Mutating a minibinder against a flavodoxin family protein

The starting design is a 63-residue minibinder with two helices and two strands, modelled against a flavodoxin family protein from Actinomycetes. All structures and binding outcomes here are computational predictions, and none has been measured.

Target sequence: MPATSRISVVFYSSTGNLAAMAEAIGKGAAEQGAEVRLRIVPELAPPAAIAANPKWQAFVDEARYETATLDDLEWATGIALGSPTRFGLPAGQLKEFLDTTGGLWFQGKLADKVGTAFTSASTGHGGLESTILAMNNVLYHWGSLVLPSATASGT

Starting binder: RSFIVYFDDGDADAFLRELEAMKDALPKNSRKRELLKILIKEFKNLYELAKENGDDAIAFYIS

The binder's second strand pairs with a target strand, with binder A59, Y61 and S63 making backbone hydrogen bonds to target T119, A117 and G115. Its second helix lies along the target helix running through A20 to Q32. On the other flank, binder I4 and Y6 meet the target helix bearing L128 to L133, while binder M22, L26 and K32 touch the target loop around P148. Each mutant is compared with the parent sequence, meaning the best design up to that point.

1. The first mutant changes the second strand, with A to Q at position 59 and I to V at position 62. A59 pairs with target T119 and rests against L128 and I132, while I62 touches target L147. Predicted affinity falls sharply, and the model cannot place the binder reliably. A long, polar glutamine may fit poorly in the hydrophobic space around the alanine, although the shortening at 62 could also contribute.

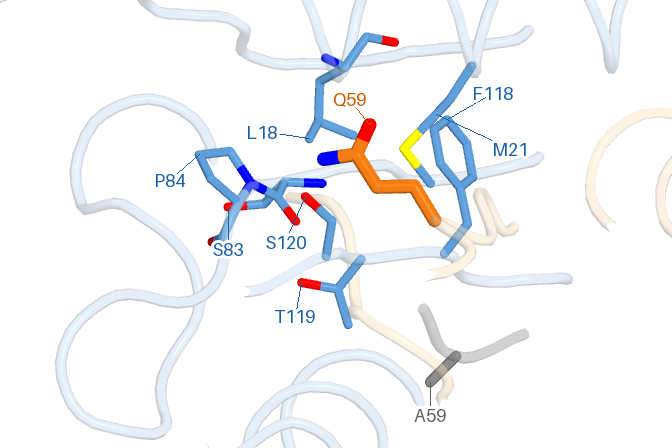
A to Q at position 59, laid onto the parent's pose near target M21, F118, T119 and S120, with the old side chain gray, the new one orange and target residues blue. Throughout, dashed lines are the polar contacts of just the one model drawn; the text counts only contacts that most of the models share.

2. N to V at position 29 alters a loop residue that has no consistent contact with the target. Computed binding goes down, and the docking becomes uncertain. The contacts do not explain this. Asparagine can adopt turn conformations that are awkward for valine, so the cost may lie in the binder's own shape.

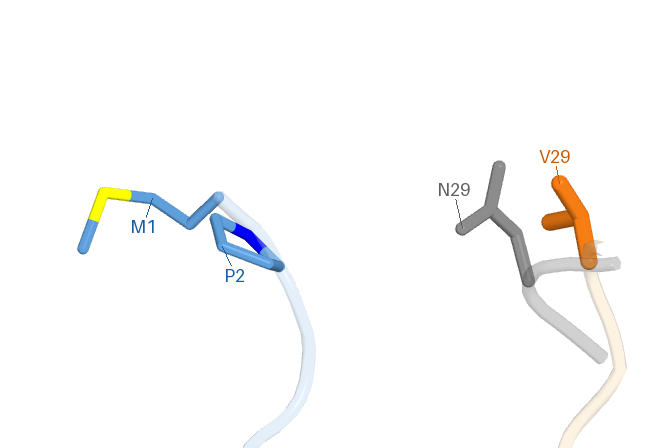
N to V at position 29, with target M1 and P2.

3. This mutant combines S to W at position 2 with N to S at position 45. S2, near the binder's N terminus, grazes target N136, and N45, in the second helix, lies against target A24 and hydrogen bonds to its backbone. The pair is predicted to be severely damaging, with no dependable binding mode. Tryptophan may crowd the interface, or serine may be too short to replace the asparagine; the two effects cannot be separated.

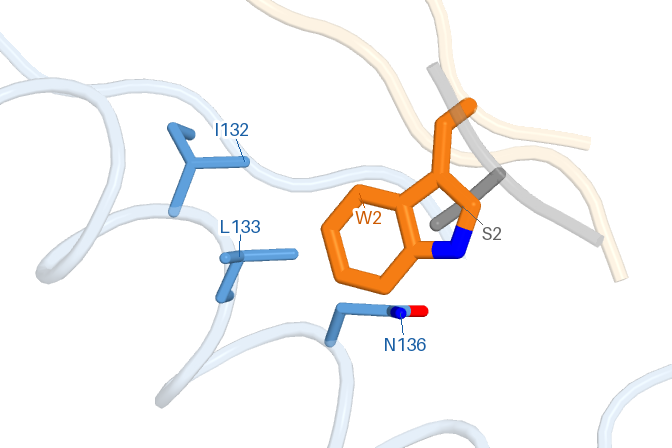
S to W at position 2, laid onto the parent's pose beside target I132, L133 and N136.

4. Early in the second helix come R to Y at position 31 and K to R at position 32. R31 hydrogen bonds to the backbone of target D112, and K32 leans on target L147. Predicted affinity is essentially unchanged. Y31 only brushes target T77 and L145, R32 skims L145, V146 and P148, and binder L39 loses target T116. The original contacts here seem dispensable.

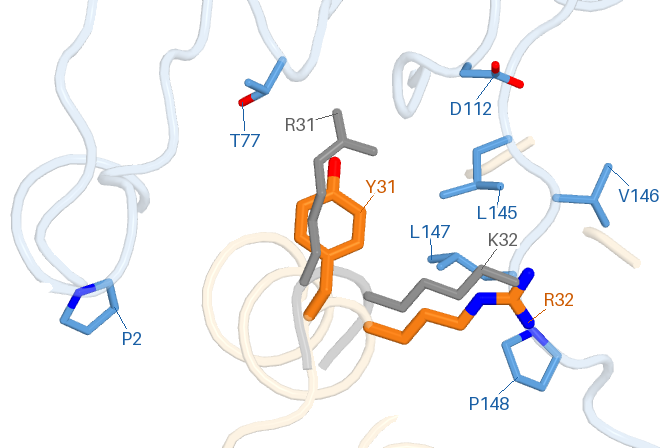
R to Y at position 31 and K to R at position 32, with target T77, D112 and L145 to P148.

5. F to W at position 3 is paired with L to A at position 35. F3, in the first strand, lightly touches target S149 and S153, while L35, in the second helix, sits on target V114. The mutant is a poorer predicted binder, and its placement is unreliable. Trimming the leucine plausibly uncovers a hydrophobic patch, but the larger ring at 3 may be responsible too.

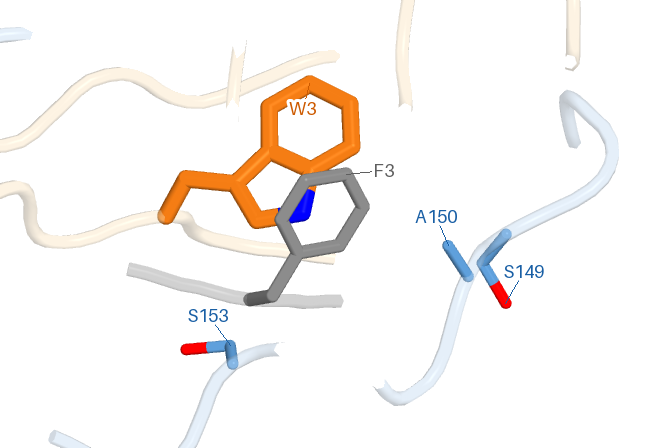
F to W at position 3, laid onto the parent's pose near target S149, A150 and S153.

6. E to A at position 42 shortens a second-helix side chain that lies against target I25 and A29. This is expected to hurt, and no convincing pose emerges. Although glutamate is charged, its methylene groups can cover nonpolar surface, and alanine probably cannot reach far enough to do the same.

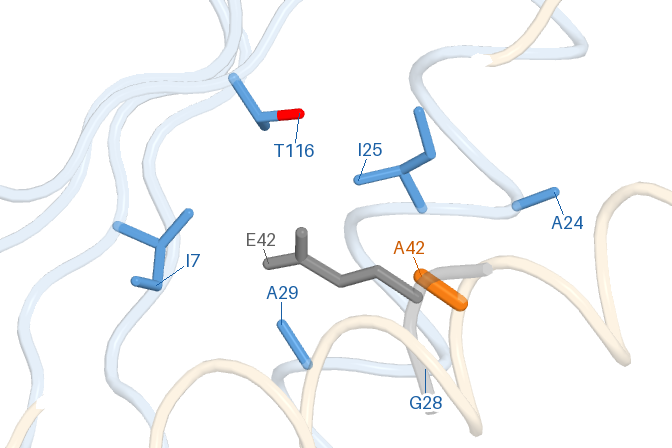
E to A at position 42, among target I7, I25, A29 and T116.

7. Next door is K to S at position 41. The lysine stretches across target G28, E31 and Q32 and forms a salt bridge with E31. Predicted affinity rises steeply, and this mutant becomes the parent sequence. S41 hydrogen bonds to E31 and the backbone of G28 while staying against G28 and Q32. Binder I38 now reaches target Q32, and binder N45 gains contact with G28 and trades its hydrogen bond to A24 for one to E31. Glycine leaves the target's backbone exposed, so a small hydroxyl side chain may let the helices nest more closely, outweighing the lost salt bridge.

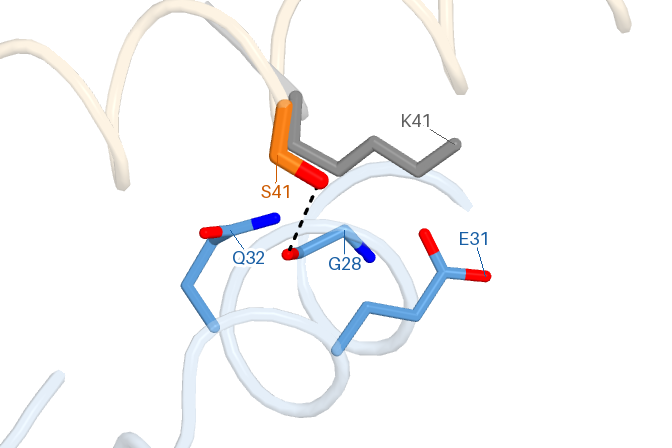
K to S at position 41, facing target G28, E31 and Q32.

8. In the second strand, I to F at position 58 replaces a residue resting on target M21. Computed binding holds level. The ring makes only glancing contact with target M21, T119, S120 and L128, so its extra bulk apparently finds no pocket to fill.

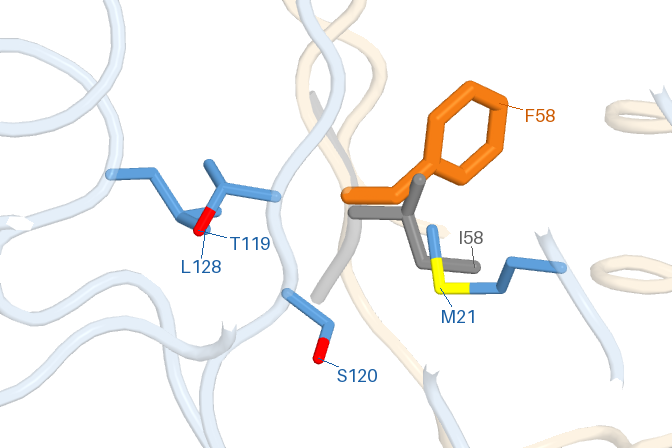
I to F at position 58, with target M21, T119, S120 and L128.

9. Here E to M at position 42 accompanies A to N at position 57. E42 covers target I25 and A29, and A57, in the loop before the second strand, makes a backbone hydrogen bond with target A121. The result is a much better predicted binder, and both mutations are carried forward. The new residues keep those contacts, and target T116 is now touched by binder Y61 in place of F60. Methionine offers glutamate's reach without burying a charge, which would fit the result with alanine, but N57 may share the credit.

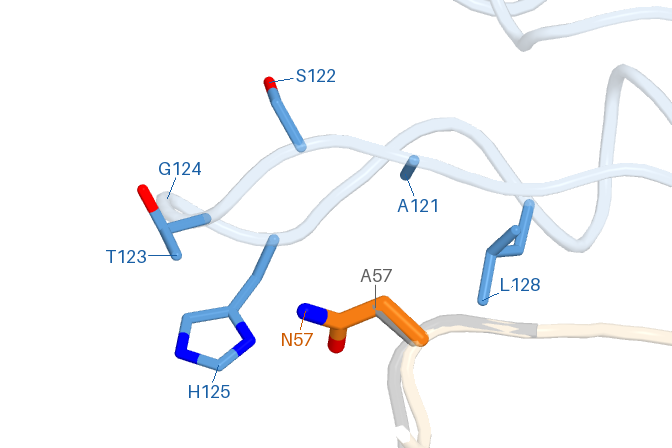
A to N at position 57, beside the target loop from A121 to H125.

10. N to Y at position 45 comes with A to G at position 59. N45 lies over target A24 and G28 and hydrogen bonds to E31, while A59 pairs with target T119 and touches I132. Predicted affinity falls. Y45 keeps the asparagine's contacts and adds target K27, whereas G59 keeps the backbone pairing but loses I132. That loss, or glycine's flexibility, may matter, though neither mutation is isolated here.

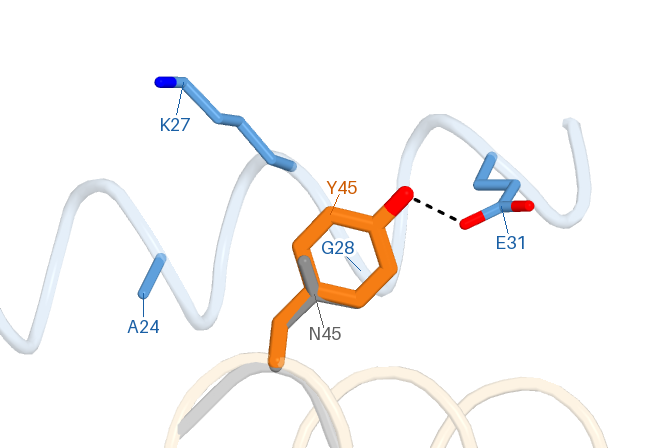
N to Y at position 45, over target A24, K27, G28 and E31.

11. R to Y at position 1 changes the binder's first residue, which by now only grazes target V146 and L147. The swap is predicted to be tolerated, without benefit. Tyrosine grazes the same residues, as might be expected of a loosely held chain end.

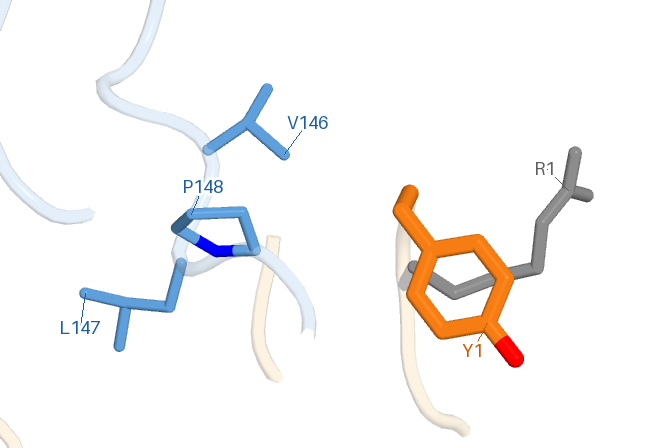
R to Y at position 1, near target V146, L147 and P148.

12. Both strands change, with F to M at position 3 and Y to S at position 61. F3 just brushes target L147. Y61 pairs with target A117, hydrogen bonds to N136 and spreads across T116, A117, I132 and L139 as well. Computed binding goes up, making this the parent sequence. M3 has no lasting target contact, and S61 retains the pairing, the bond to N136 and contact with I132. Elsewhere, binder L26 meets target P148, binder K32 bonds to the backbone of target V146, and binder M42 reaches target I7, although binder S63 gives up some hydrogen bonding to the target backbone. Less bulk may let the binder settle better, but either mutation could be the cause.

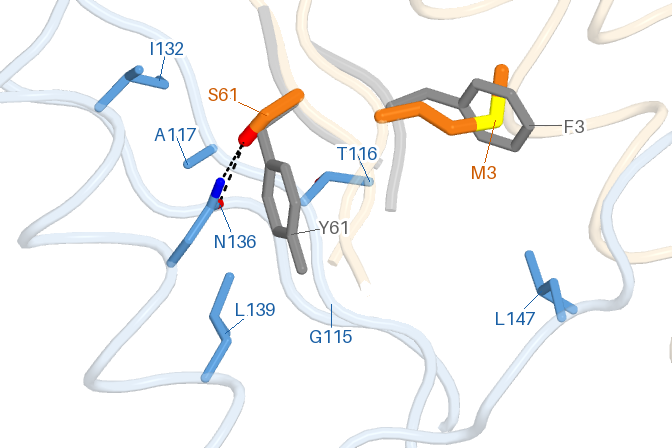
Y to S at position 61 and F to M at position 3, with target A117, I132, N136, L139 and L147.

13. S to A at position 2 is combined with A to S at position 25. S2 skims target N136, and A25, in the first helix, makes no regular contact. Predicted affinity stays about where it was. A2 still skims N136, S25 brushes target A150, and binder M22 loses target S149. Exchanging small residues at these margins seems to matter little.

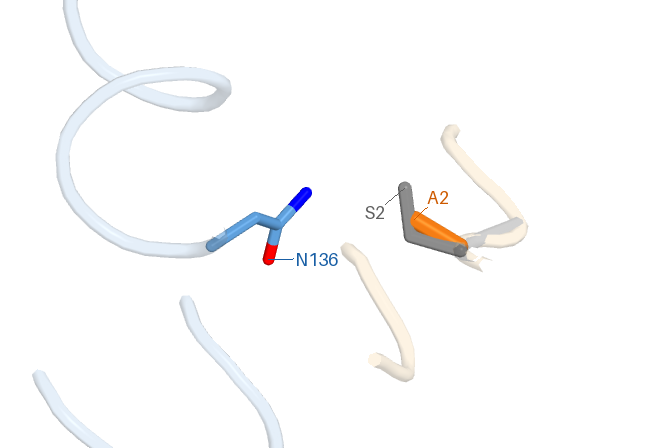
S to A at position 2, next to target N136.

14. R to H at position 33 is tried with A to G at position 59. R33, in the second helix, does not engage the target, while A59 still pairs with target T119 and touches I132. The combination is predicted to be neutral. H33 also stays clear of the target, and G59 keeps the pairing. Target I132 loses contact with both position 59 and binder Y6, and binder F60 loses target T116. The alanine's methyl group is apparently not essential in this parent.

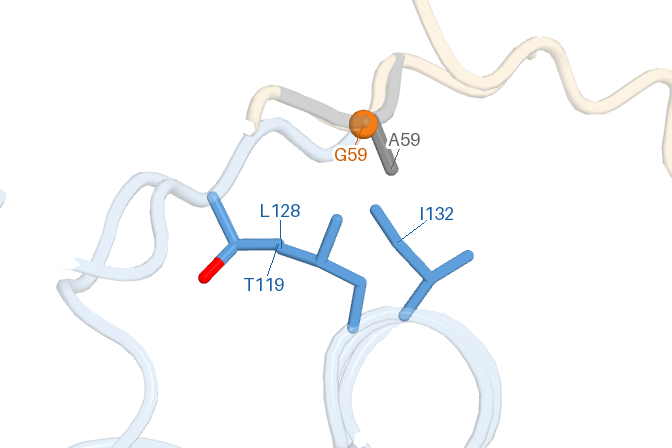
A to G at position 59, with target T119, L128 and I132.

15. Late in the second helix, L to Y at position 49 replaces a leucine lying over target A20, M21 and A24. Computed binding hardly moves. Tyrosine covers the same patch and adds a hydrogen bond to target N17. A bond at the interface rim competes with water, which may be why it brings no clear gain.

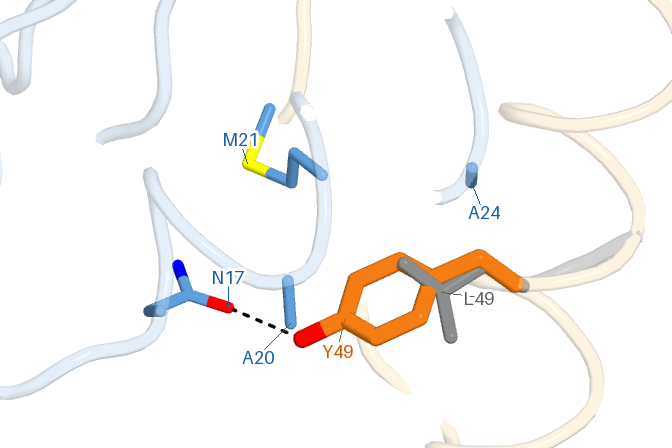
L to Y at position 49, with target N17, A20, M21 and A24.

16. N to Y at position 45 now appears alone, replacing the asparagine that touches target A24 and G28 and hydrogen bonds to E31. It is expected neither to help nor to hurt. The ring lies across target A24, K27, G28 and E31 without that hydrogen bond, and binder L39 regains target T116. Broader contact may offset the missing bond. The drop in mutant 10 could therefore reflect the combination of mutations or its different parent.

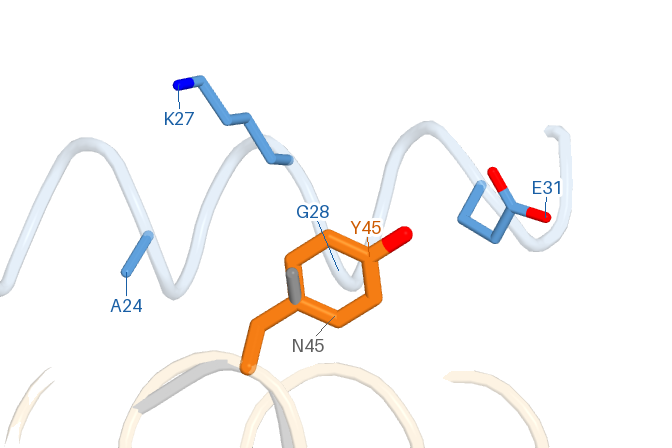
N to Y at position 45, against target A24, K27, G28 and E31.

17. Two loop residues change, L to F at position 26 and S to N at position 63. L26 rests on target P148, and the terminal S63 pairs with target G115 and touches L139. The mutant is a comparable predicted binder. Both replacements preserve those contacts. Binder F60 gains target I25, while binder M22, K32 and M42 lose their links to target S149, V146 and I7, respectively. The larger side chains seem only to redistribute contact.

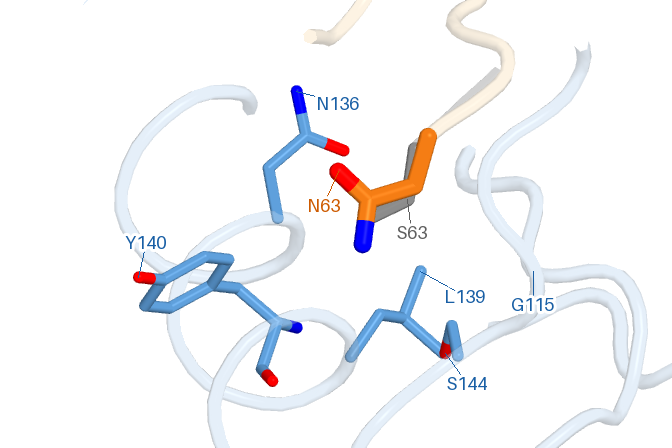
S to N at position 63, with target G115, N136, L139 and Y140.

18. L to Y at position 35 joins S to N at position 63. L35 covers target V114, and S63 meets target G115 and L139. Predicted affinity shows no real change. Y35 keeps V114, extends to target S5 and L145 and hydrogen bonds to T77, while N63 adds target Y140. Binder L39 and S61 gain contact with target T116, but binder F60 loses it and binder M42 loses target I7. Gains at the edge may be cancelled by losses nearer the centre.

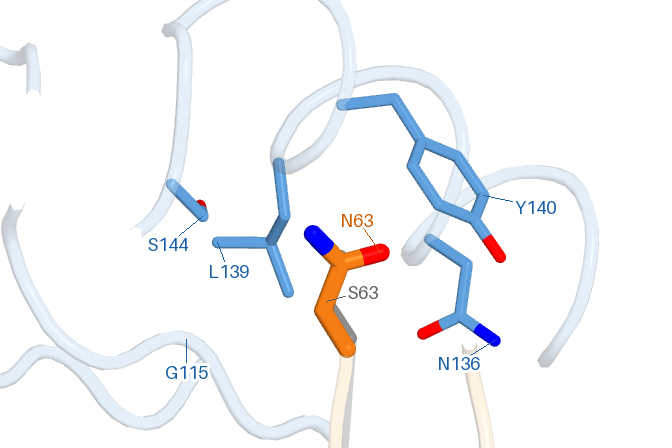
S to N at position 63, near target G115, L139, Y140 and S144.

19. L to Y at position 35 is paired with A to G at position 59, altering the residues that touch target V114 and I132, respectively. Computed binding is about the same. Y35 keeps V114, reaches target S5 and bonds to T77, and G59 remains paired with target T119. The shifts around target T116 and I7 recur, and binder Y6 and position 59 both lose target I132. The strand seems to depend more on its backbone bond here than on a side chain.

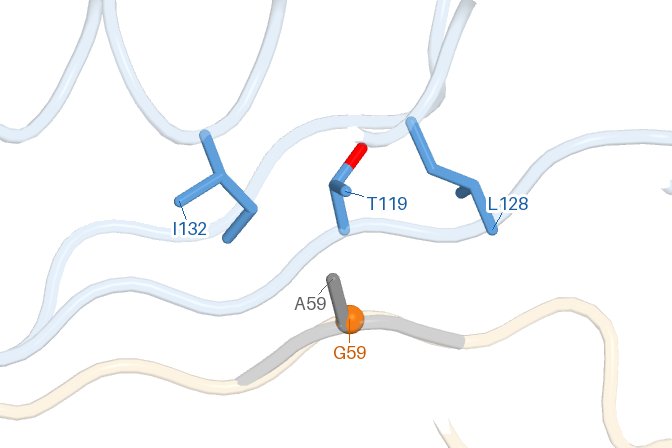
A to G at position 59, beside target T119, L128 and I132.

The best design is mutant 12, a far better predicted binder than the start, with a confidently modelled interface. It carries F to M at position 3, K to S at position 41, E to M at position 42, A to N at position 57 and Y to S at position 61.

Final binder: RSMIVYFDDGDADAFLRELEAMKDALPKNSRKRELLKILISMFKNLYELAKENGDDNIAFSIS

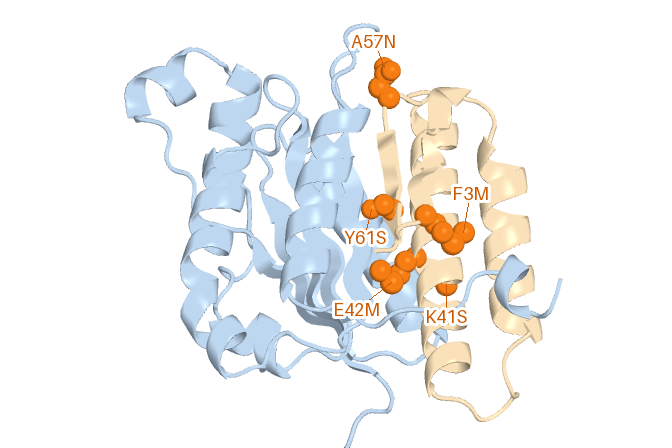
The final complex, with the target pale blue, the binder pale orange and side chains that differ from the start as orange spheres.

The predictions favor a binder that extends the target's sheet and lays a helix closely beside it. Binder positions 57, 59, 61 and 63 supply backbone hydrogen bonds to target A121, T119, A117 and G115. Alanine suits 59, with glycine tolerated in the final background, and serine suffices at 61 to bond to target N136.

Along the helix, the clearest preference is for a small hydroxyl side chain at 41, facing target G28 and E31. Position 42 appears to need a long side chain, probably best uncharged, over target I7, I25 and A29, and position 45 accepts asparagine or tyrosine. Hydrophobic residues at binder 35, 38, 39, 46 and 49 cover the surface from target V114 to A20, while binder I4, Y6, M22 and L26 hold the flanks.

The predictions argue against alanine at 42 and valine at 29. Glutamine at 59, valine at 62, tryptophan at 2 or 3, serine at 45 and alanine at 35 are also suspect, though each appears only in a double mutant. Extra aromatic bulk around the rim brings little predicted benefit, even when it adds contacts.